Engineer: The target is a fascin domain-containing protein from Photorhabdus, possibly just one domain of it: MALSEHTIALMADNGLYLSRFSQGKINYIQAGRYTLGTSSRYVMTLFDAYTIALRADNGLYLSRVARPGGNYIEAATLEVDASSTFTVEDVDDNVIALKADNGKYLTRLSIKGINYIKPDKTNMDGFCHFRLITLLE

The starting binder is an antibody Fv: VH: QVQLVQSGAEVKKPGSSVKVSCKASGGRFSNSDIIWVRQAPGQGLEWMGRIIVIFDDENYAQKFQGRVTITADKSTTTAYMELSSLRSEDTAVYYCARRILFNPDPDSIDWGQGTLVTVSS VL: DIQMTQSPSTLSASVGDRVTITCRASQSISDYLAWYQQKPGKAPKLLIYKASSLASGVPSRFSGSGSGTEFTLTISSLQPDDFATYYCQQHVGLPHTFGQGTKLEIK

Here is the predicted structure of the unmutated complex.
């Protein structure tokens, strides 16, 4: 049951847009683009006041995916399930945090200069803050 | 402390319009879901419509579609409800209520004090 | 629209009584149901959210139960402050409809 759908972008604490970056079959979400392009656009489904899913430009939902290097947020699932459902927490006007199904906050984490989004923080901090930008589409 | 302060009571003639204001304080106006509920004398609560401010996303109950307009002004942190083509059965107390979106604690809902609108000839 | 039907419409009770108010939805609303208390001349006050969770500051004598289409609000030992009108509201589908209300009166 969805209340609404809205096209949005998310900007991380480093001022870069959360964007889909393809590496083979894996579509990582990274805080890595200075400008809004199609890979930075998401259709947000708001199921209730604080439960969402995010569908990337490739038609896949952002999901928690376990990898050898830990959990990542990837555009990976065709259908919404527990791994693609996020709890939203209000931080400030137009600023939110997201919690994955493992109970941890989505955070920007730099690994060898690449700003991945990972569901790794138990306690929220500034690396978990995303500015919500409403887009017309 | 979050507070919603509504405009004062109004007496209106049939066929006219009324615009009720709802001034919000305490920040977070953009993240607000502002709803309008009315209650005729001795009657129950009736959901009229809402606006999600950040998305400019309006929804109205079918009963009011075409007669009600809900708007929000971010610069004054004020929401408005305008009901047109008034009839005597529109006599009611009109409430605004505010829920902060993206808050897992639904305890965040706040209500205005209500605005009595009386429609009589 | 999802219809919400409360029963009874009016309930007379004495201080100390256990009272139960029911709310029925015309289709499943899972547990997306709230209970409100309203006193004359006042705005509604949230009592219960998500069918069974107490709102902050609400006395523990209030409880909610149910899911799907049938829900109850129970007051385990009625106090003088509890004489009021009670409403359920669903928030799964727009419009977010209210039940017609239950007036709880002193016997």
């Amino acid at each position: 049951m969805a209340l609404s759908e809205h096209t949005i972008a998310l900007m991380a604490d480093n001022g870069l847009y959360l964007s889909r970056f393809s590496q083979g079959k894996i579509n990582y979400i990274q805080a890595g683009r200075y400008t809004l392009g199609t890979s930075s656009r998401y259709v947000m489904t708001l199921f209730d006041a604080y439960t969402i899913a995010l569908r990337a430009d490739n038609g896949l939902y952002l999901s928690r995916v376990a990898r050898p290097g830990g959990n990542y947020i990837e555009a990976a699932t065709l259908e919404v399930d527990a791994s693609s459902t996020f709890t939203v927490e209000d931080v400030d006007d137009n600023v939110i945090a997201l919690k994955a199904d493992n109970g941890k906050y989505l955070t920007r984490l730099s690994i060898k200069g690449i700003n991945y989004i990972k569901p790794d923080k138990t306690n929220m901090d500034g690396f978990c803050h995303f500015r919500l930008i409403t887009l017309l589409e | 402390q979050v507070q919603l302060v509504q405009s004062g009571a109004e007496v209106k003639k049939p066929g006219s319009s009324v615009k009720v204001s709802c001034k919000a304080s305490g920040g977070r106006f953009s993240n607000s879901d502002i709803i309008w509920v009315r209650q005729a004398p001795g009657q129950g609560l009736e959901w009229m419509g809402r606006i999600i401010v950040i998305f400019d996303d309006e929804n109205y109950a079918q009963k009011f579609q075409g007669r009600v307009t809900i708007t929000a002004d971010k610069s004054t942190t004020t929401a408005y409800m305008e009901l047109s083509s008034l009839r005597s059965e529109d006599t009611a107390v009109y409430y605004c209520a505010r829920r902060i979106l993206f808050n897992p604690d639904p305890d965040s809902i706040d209500w205005g004090q209500g605005t009595l609108v009386t429609v009589s000839s | 629209d999802i219809q919400m039907t409360q029963s009874p419409s009016t309930l007379s009770a004495s201080v100390g009584d256990r009272v139960t108010i029911t709310c029925r939805a015309s289709q499943s609303i899972s547990d997306y149901l709230a209970w409100y208390q309203q006193k004359p001349g006042k705005a509604p006050k949230l009592l219960i959210y998500k069918a069974s969770s107490l709102a902050s500051g609400v006395p523990s004598r209030f409880s909610g139960s149910g899911s799907g289409t049938e829900f109850t609000l129970t007051i385990s030992s009625l106090q003088p402050d509890d004489f009021a009108t009670y409403y359920c509201q669903q928030h799964v589908g727009l419009p977010h409809t209210f039940g017609q209300g239950t007036k709880l009166e002193i016997k």

Where does it sit?

Analyst: Against strands that include the target's His6, Met44, Val88 to Asp92, Ile96, Leu132 and Thr134, and loops bearing Met1, Ala49, Tyr50, Asp93 and Asn94. Numbering is sequential along each chain; binder residues are marked VH or VL, and unmarked ones are the target's. All structures and outcomes here are computed predictions about the interface, not measurements.

Engineer: The first design changes VH Pro104, which rests on Glu89, to Ile, and VL Lys50, which grazes Tyr50, to Glu. Is it predicted to bind more or less avidly?

Analyst: Much less avidly, it seems, and no reliable pose emerges. Losing proline's rigidity or reversing the charge could be responsible; the pairing hides which.

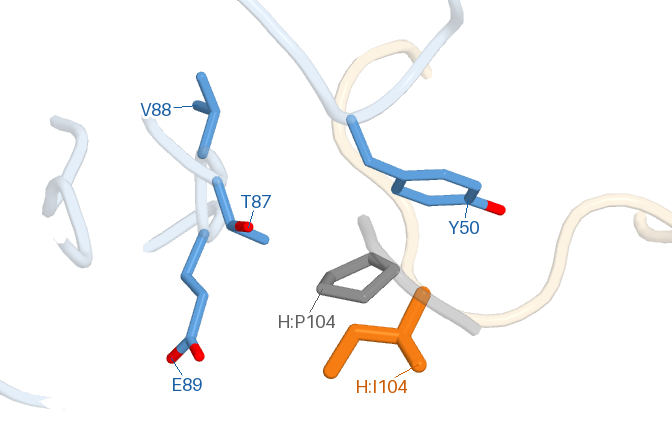
VH Pro104 to Ile near Tyr50, Thr87, Val88 and Glu89, with the old side chain gray, the new one orange and target residues blue. In every panel, a dashed line is a polar contact in that particular model; only those that persist from model to model count as bonds in the text.

Engineer: VH Phe55 lies against His6, Met44 and Thr134. With VH Phe55 to Met, is predicted binding stronger or weaker?

Analyst: Weaker, and the model cannot place the binder with confidence. Methionine is hydrophobic too, but a flexible chain probably covers this patch less well than a flat ring.

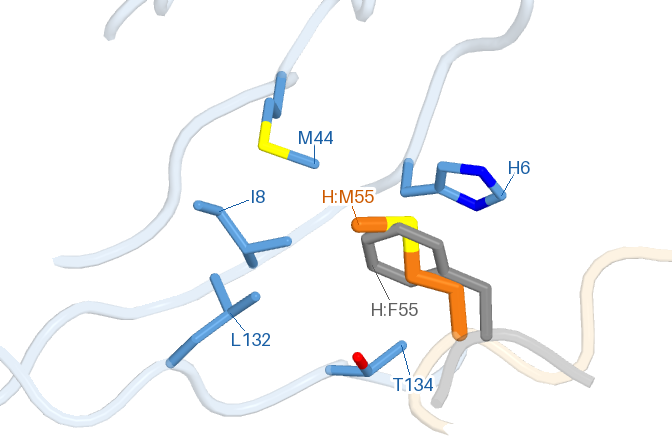
VH Phe55 to Met, with His6, Ile8, Met44, Leu132 and Thr134.

Engineer: VH Phe102 packs against Val88, Asp90, Ile96 and Leu132, with backbone hydrogen bonds to Ala49 and Asp90. Does VH Phe102 to Tyr retain less predicted affinity than the parent sequence?

Analyst: Yes, it retains less, and its pose is uncertain. The added hydroxyl may be hard to accommodate among largely nonpolar neighbors.

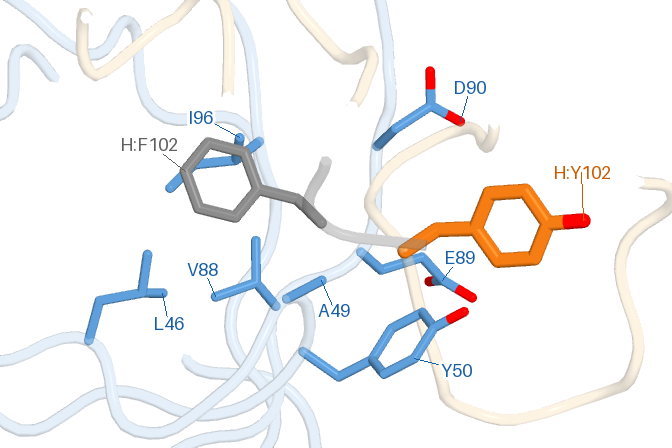
VH Phe102 to Tyr, with Ala49, Val88, Glu89, Asp90 and Ile96.

Engineer: VL Val92 touches Met1. After VL Val92 to Asp, does the modelled binder hold on more or less avidly?

Analyst: More avidly, it seems, so this becomes the parent sequence. The aspartate makes no lasting target contact, but VH Phe55 now reaches Leu132 and VH Phe102 reaches Glu89. The benefit may come indirectly, from a small shift in how the binder sits.

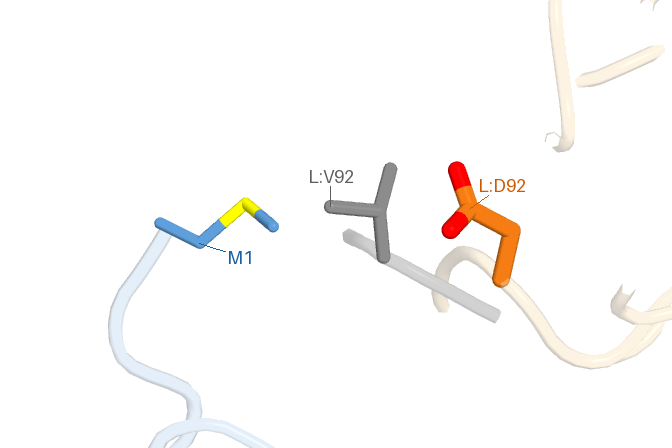
VL Val92 to Asp, beside Met1.

Engineer: VL Tyr32 only brushes Asp48 and Tyr50. Pick the word for predicted binding with VL Tyr32 to Trp: stronger or weaker?

Analyst: Weaker, by a wide margin. The larger ring finds no stable contact with the target. It might disturb neighboring binder loops, but the contacts don't explain the loss.

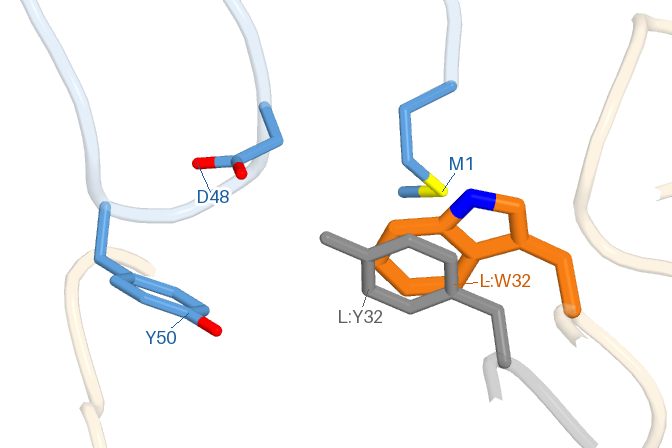
VL Tyr32 to Trp, with Met1, Asp48 and Tyr50.

Engineer: Take VH Phe55 to Leu with VH Pro104 to Phe. The old ring meets His6, Met44, Leu132 and Thr134; the proline meets Tyr50, Thr87 and Glu89. Does this design retain less predicted affinity?

Analyst: Yes, far less, with no dependable pose. Leucine lacks the flat aromatic face, and phenylalanine adds bulk where proline constrained the loop. Either could hurt.

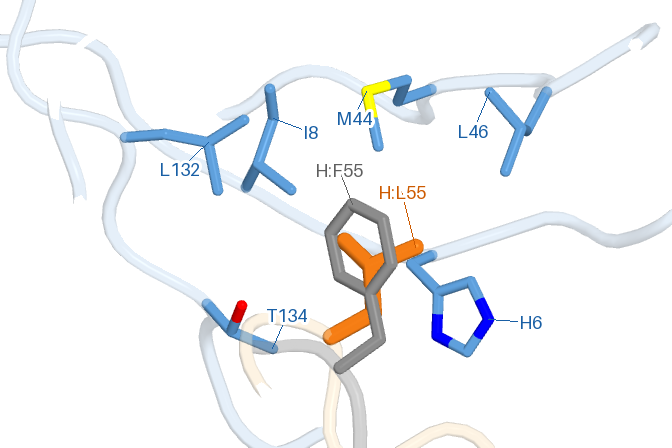
VH Phe55 to Leu, with His6, Met44, Leu46, Leu132 and Thr134.

Engineer: What about VH Phe55 to Tyr alone, against those same target residues? More or less avid in the prediction?

Analyst: Much less avid, and the binder's placement is unresolved. Aromaticity evidently isn't enough. Together with the methionine result, this suggests the patch suits a flat ring without a polar tip.

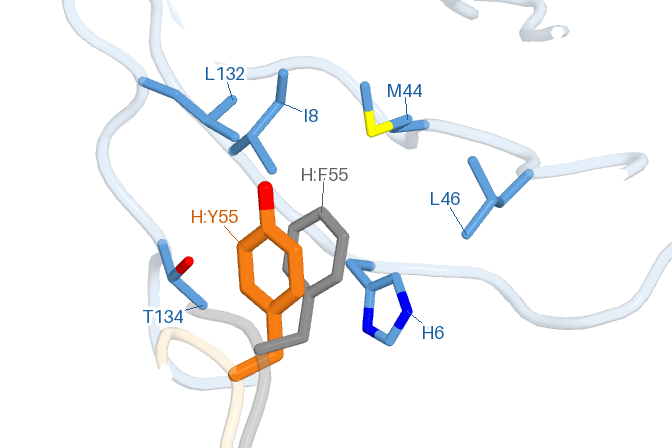
VH Phe55 to Tyr, laid onto the parent's pose, with His6, Ile8, Met44, Leu46, Leu132 and Thr134.

Engineer: Neither VH Arg50 nor VH Arg99 keeps a target contact. With VH Arg50 to Glu and VH Arg99 to Gln, is computed binding stronger or weaker?

Analyst: Stronger, and both changes join the parent sequence. Neither new residue holds a contact either, while VH Ile54 loses its packing on Asn94 and VH Phe55 loses Leu132. The contacts don't account for the gain. Removing positive charge might settle the binder's own loops, but neither change can be credited alone.

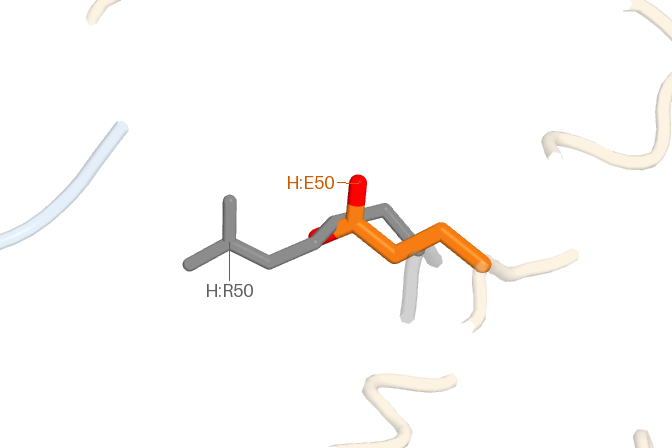
VH Arg50 to Glu, with no target residue close enough to be drawn.

Engineer: VH Asn31 hydrogen-bonds to Asp90 and the backbone of Asp92 and Asn94. Does VH Asn31 to Phe retain less predicted affinity?

Analyst: Yes, much less. The ring lies against Asp90, Asn94 and Ile96 but cannot replace those bonds. VH Phe29 and VH Ile54 lose backbone hydrogen bonds too, and VH Ile100 leaves Asp90. A new salt bridge from VH Arg28 to Asp92, and VH Phe102 reaching Leu46, apparently don't compensate.

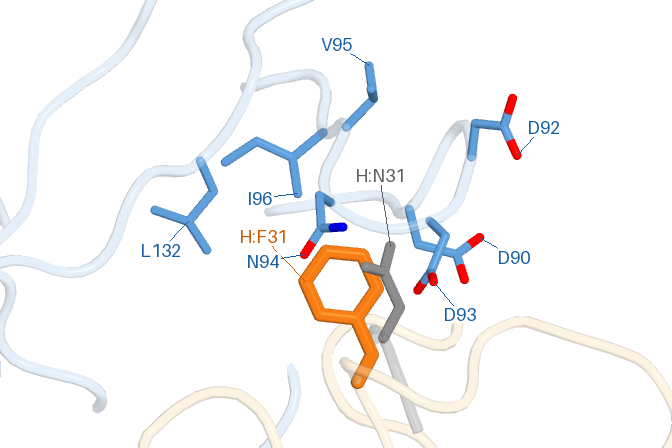
VH Asn31 to Phe, with Asp90, Asp92, Asn94 and Ile96.

Engineer: VH Arg28 forms a salt bridge with Asp90, leans on Asp92 and bonds to Val91's backbone. VH Ser30 hydrogen-bonds to Asp93 and Asn94. After VH Arg28 to Ser and VH Ser30 to Thr, is modelled binding more or less avid?

Analyst: Far less avid, it seems, and no trustworthy pose remains. Serine has neither arginine's reach nor its charge, a plausible cost on this acidic stretch, though threonine's extra methyl could also interfere.

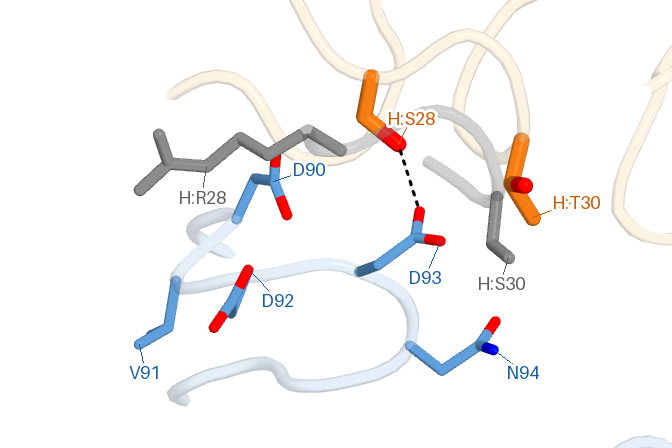
VH Arg28 to Ser and VH Ser30 to Thr, with Asp90, Val91, Asp92, Asp93 and Asn94.

Engineer: Consider VH Ser30 to Arg with VH Asn31 to Lys. The old pair hydrogen-bonds to Asp90, Asp92, Asp93 and Asn94. Stronger or weaker, as predicted?

Analyst: Much weaker. The lysine does form a salt bridge with Asp90 and bonds to the backbone of Asp92 and Val95. But the arginine loses serine's side-chain hydrogen bonds, VH Ile100 leaves Asp90, and VH Pro104 leaves Tyr50. Despite some added contacts elsewhere, complementary charge seems a poor substitute for short, well-placed polar groups.

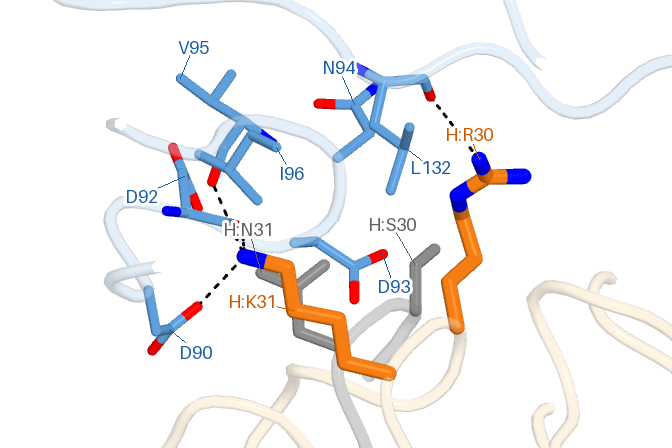
VH Ser30 to Arg and VH Asn31 to Lys, with Asp90, Asp92, Asp93, Asn94 and Val95.

Engineer: VH Ile100 rests against Asp90. Does VH Ile100 to Ser retain less computed affinity than the parent sequence?

Analyst: Yes, far less, and the pose becomes uncertain. Although its partner is charged, isoleucine's bulk probably helps shield the bonds around Asp90 or brace CDR-H3, which serine is too small to do.

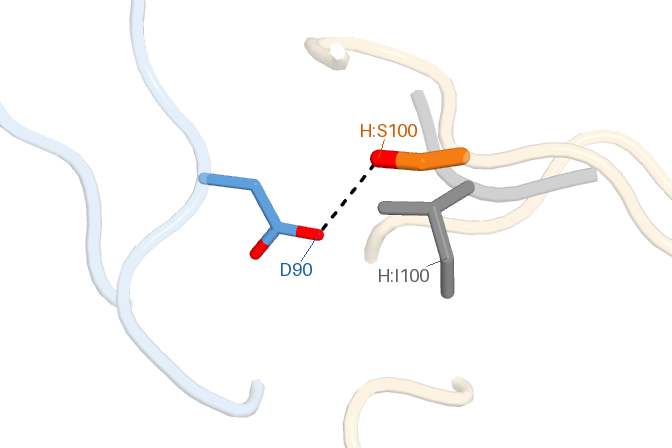
VH Ile100 to Ser, beside Asp90.

Engineer: Now VH Ile54 to Thr with VH Phe102 to Tyr. The isoleucine touches Leu132, its backbone bonding to Thr134. The phenylalanine packs along Val88 to Asp90 and Ile96, with backbone bonds to Ala49 and Asp90. More or less avid in the model?

Analyst: Much less avid, with no convincing pose. Both changes make nonpolar packing residues more polar. The tyrosine already lowered predicted binding alone in an earlier parent, so threonine's share is unclear.

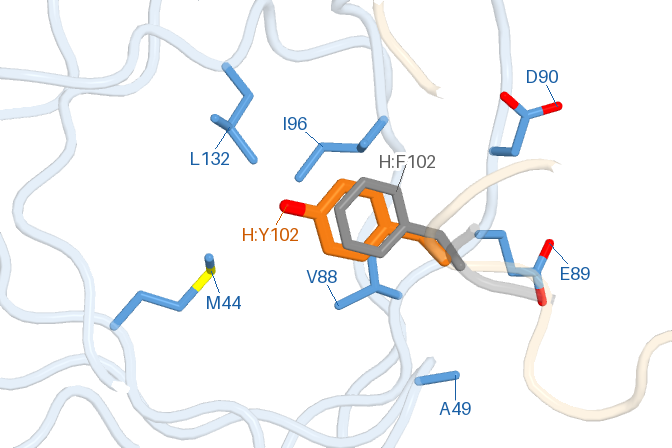
VH Phe102 to Tyr, laid onto the parent's pose, with Ala49, Val88, Glu89, Asp90, Ile96 and Leu132.

Engineer: VH Glu58 has no persistent target contact, and VH Pro104 touches Tyr50. With VH Glu58 to Thr and VH Pro104 to Arg, is predicted binding stronger or weaker?

Analyst: Stronger, making this the parent sequence. The threonine stays off the target and the arginine lies against Tyr50. VH Ser30 gains packing on Asn94, while VH Phe102 gives up its backbone bonds and its packing on Asp90. Arginine can pair favorably with an aromatic ring, but this design cannot separate the two changes.

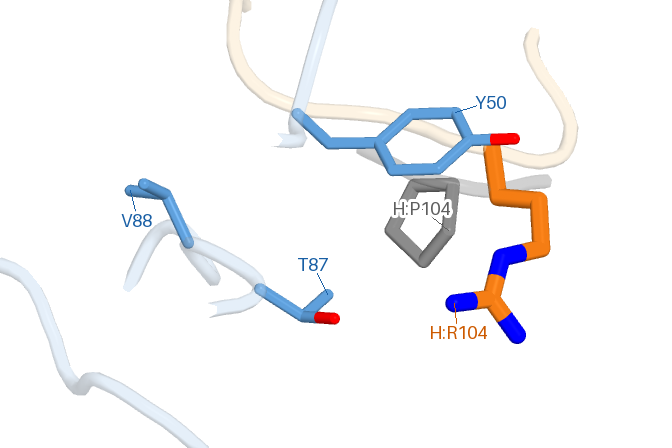
VH Pro104 to Arg, with Tyr50, Thr87 and Val88.

Engineer: In this parent, VH Asn31 bonds to Asp90 and the backbone of Asp92, Asn94 and Val95. Does VH Asn31 to Phe retain less predicted affinity here?

Analyst: Yes, far less. The ring contacts Asp90, Asn94, Val95 and Ile96, and VH Phe102 gains Leu46 and a backbone bond to Ala49. But the asparagine's bonds vanish and VH Ile100 again leaves Asp90. Covering polar groups without bonding to them is probably costly.

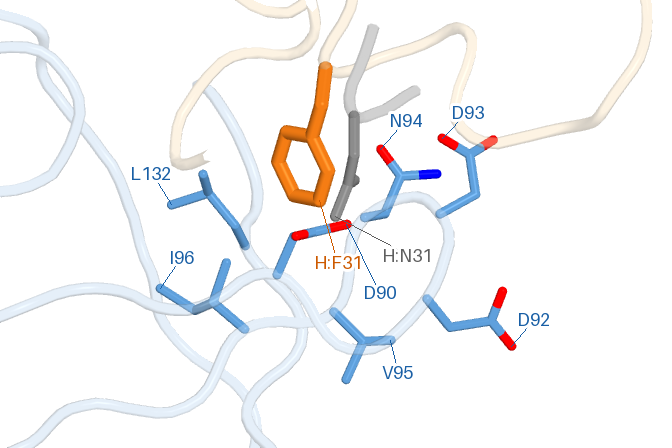
VH Asn31 to Phe, with Asp90, Asp92, Asn94, Val95 and Ile96.

Engineer: VH Arg104 sits against Tyr50. After VH Arg104 to Pro, keeping VH Thr58, is modelled binding more or less avid?

Analyst: Less avid, it seems. Proline still touches Tyr50 and VH Phe102 recovers its packing and backbone bond with Asp90, but VH Asp57 loses His6. This isolates arginine as the favored residue of the two, perhaps through a cation–π interaction or attraction to the acidic surface nearby.

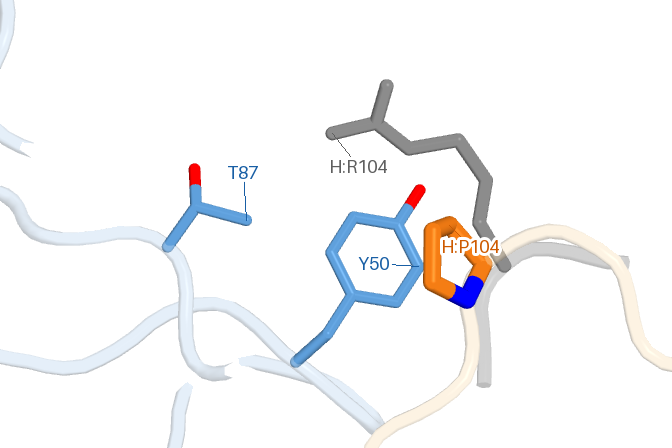
VH Arg104 to Pro, with Tyr50 and Thr87.

Engineer: Combine VH Asn31 to Phe with VH Glu50 to Arg. The asparagine has those same bonds to Asp90 and the nearby backbone; the glutamate has no steady partner on the target. Stronger or weaker predicted binding?

Analyst: Much weaker. The ring spreads across Asp90, Asn94, Val95, Ile96 and Leu132, and the arginine finds no lasting contact. VH Ser30, VH Ile100 and VH Arg104 all lose packing. The phenylalanine alone causes a large drop, so this says little about the arginine.

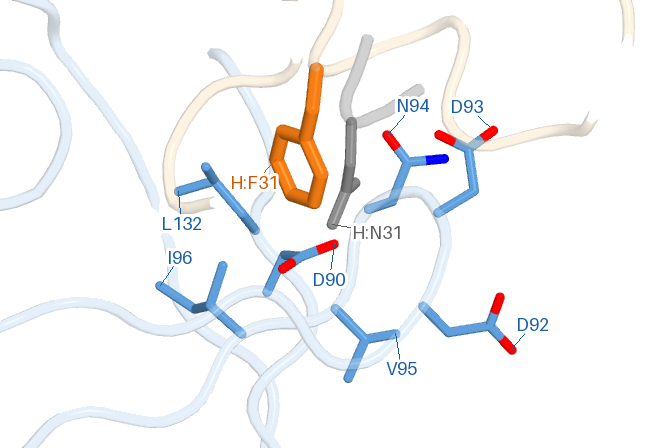
VH Asn31 to Phe, with Asp90, Asn94, Val95, Ile96 and Leu132.

Engineer: Which design comes out best overall?

Analyst: The one carrying VL Val92 to Asp, VH Arg50 to Glu, VH Glu58 to Thr, VH Arg99 to Gln and VH Pro104 to Arg. It has a confidently modelled interface and is predicted to bind far better than the start: VH: QVQLVQSGAEVKKPGSSVKVSCKASGGRFSNSDIIWVRQAPGQGLEWMGEIIVIFDDTNYAQKFQGRVTITADKSTTTAYMELSSLRSEDTAVYYCARQILFNRDPDSIDWGQGTLVTVSS VL: DIQMTQSPSTLSASVGDRVTITCRASQSISDYLAWYQQKPGKAPKLLIYKASSLASGVPSRFSGSGSGTEFTLTISSLQPDDFATYYCQQHDGLPHTFGQGTKLEIK

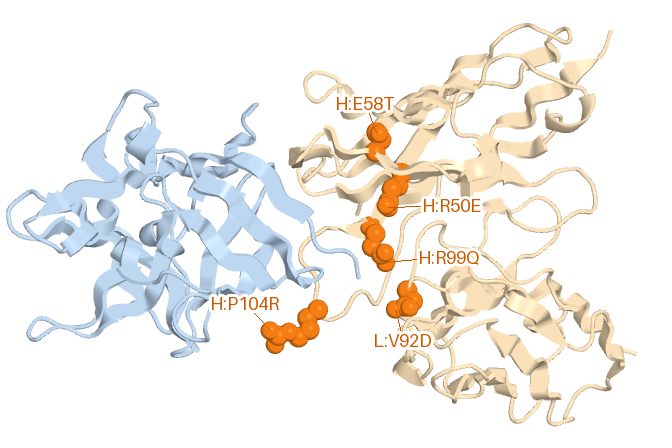
The whole final complex, with the target pale blue, the binder pale orange and side chains that differ from the start as orange spheres.

Engineer: So what does this target want from a binder?

Analyst: The predictions favor a precise polar fit along Asp90 to Val95: VH Arg28 for the salt bridge, and short hydrogen-bonding side chains at VH Ser30 and VH Asn31. Only the asparagine was changed alone, so that evidence is firmest.

Around this, they favor nonpolar packing: VH Phe55 on His6, Met44, Leu46 and Thr134; VH Phe102 on Val88, Glu89 and Ile96; VH Ile100 against Asp90; and, less certainly, VH Ile54 on Leu132. Beside Tyr50, they prefer VH Arg104 to proline. The other retained changes make no steady target contact, so positions outside the direct interface deserve attention too.

They argue against tyrosine at VH 55 or 102, methionine at VH 55, serine at VH 100, tryptophan at VL 32, and trading the hydrogen bonds of VH 30 and 31 for bulk or charge, even when new contacts appear.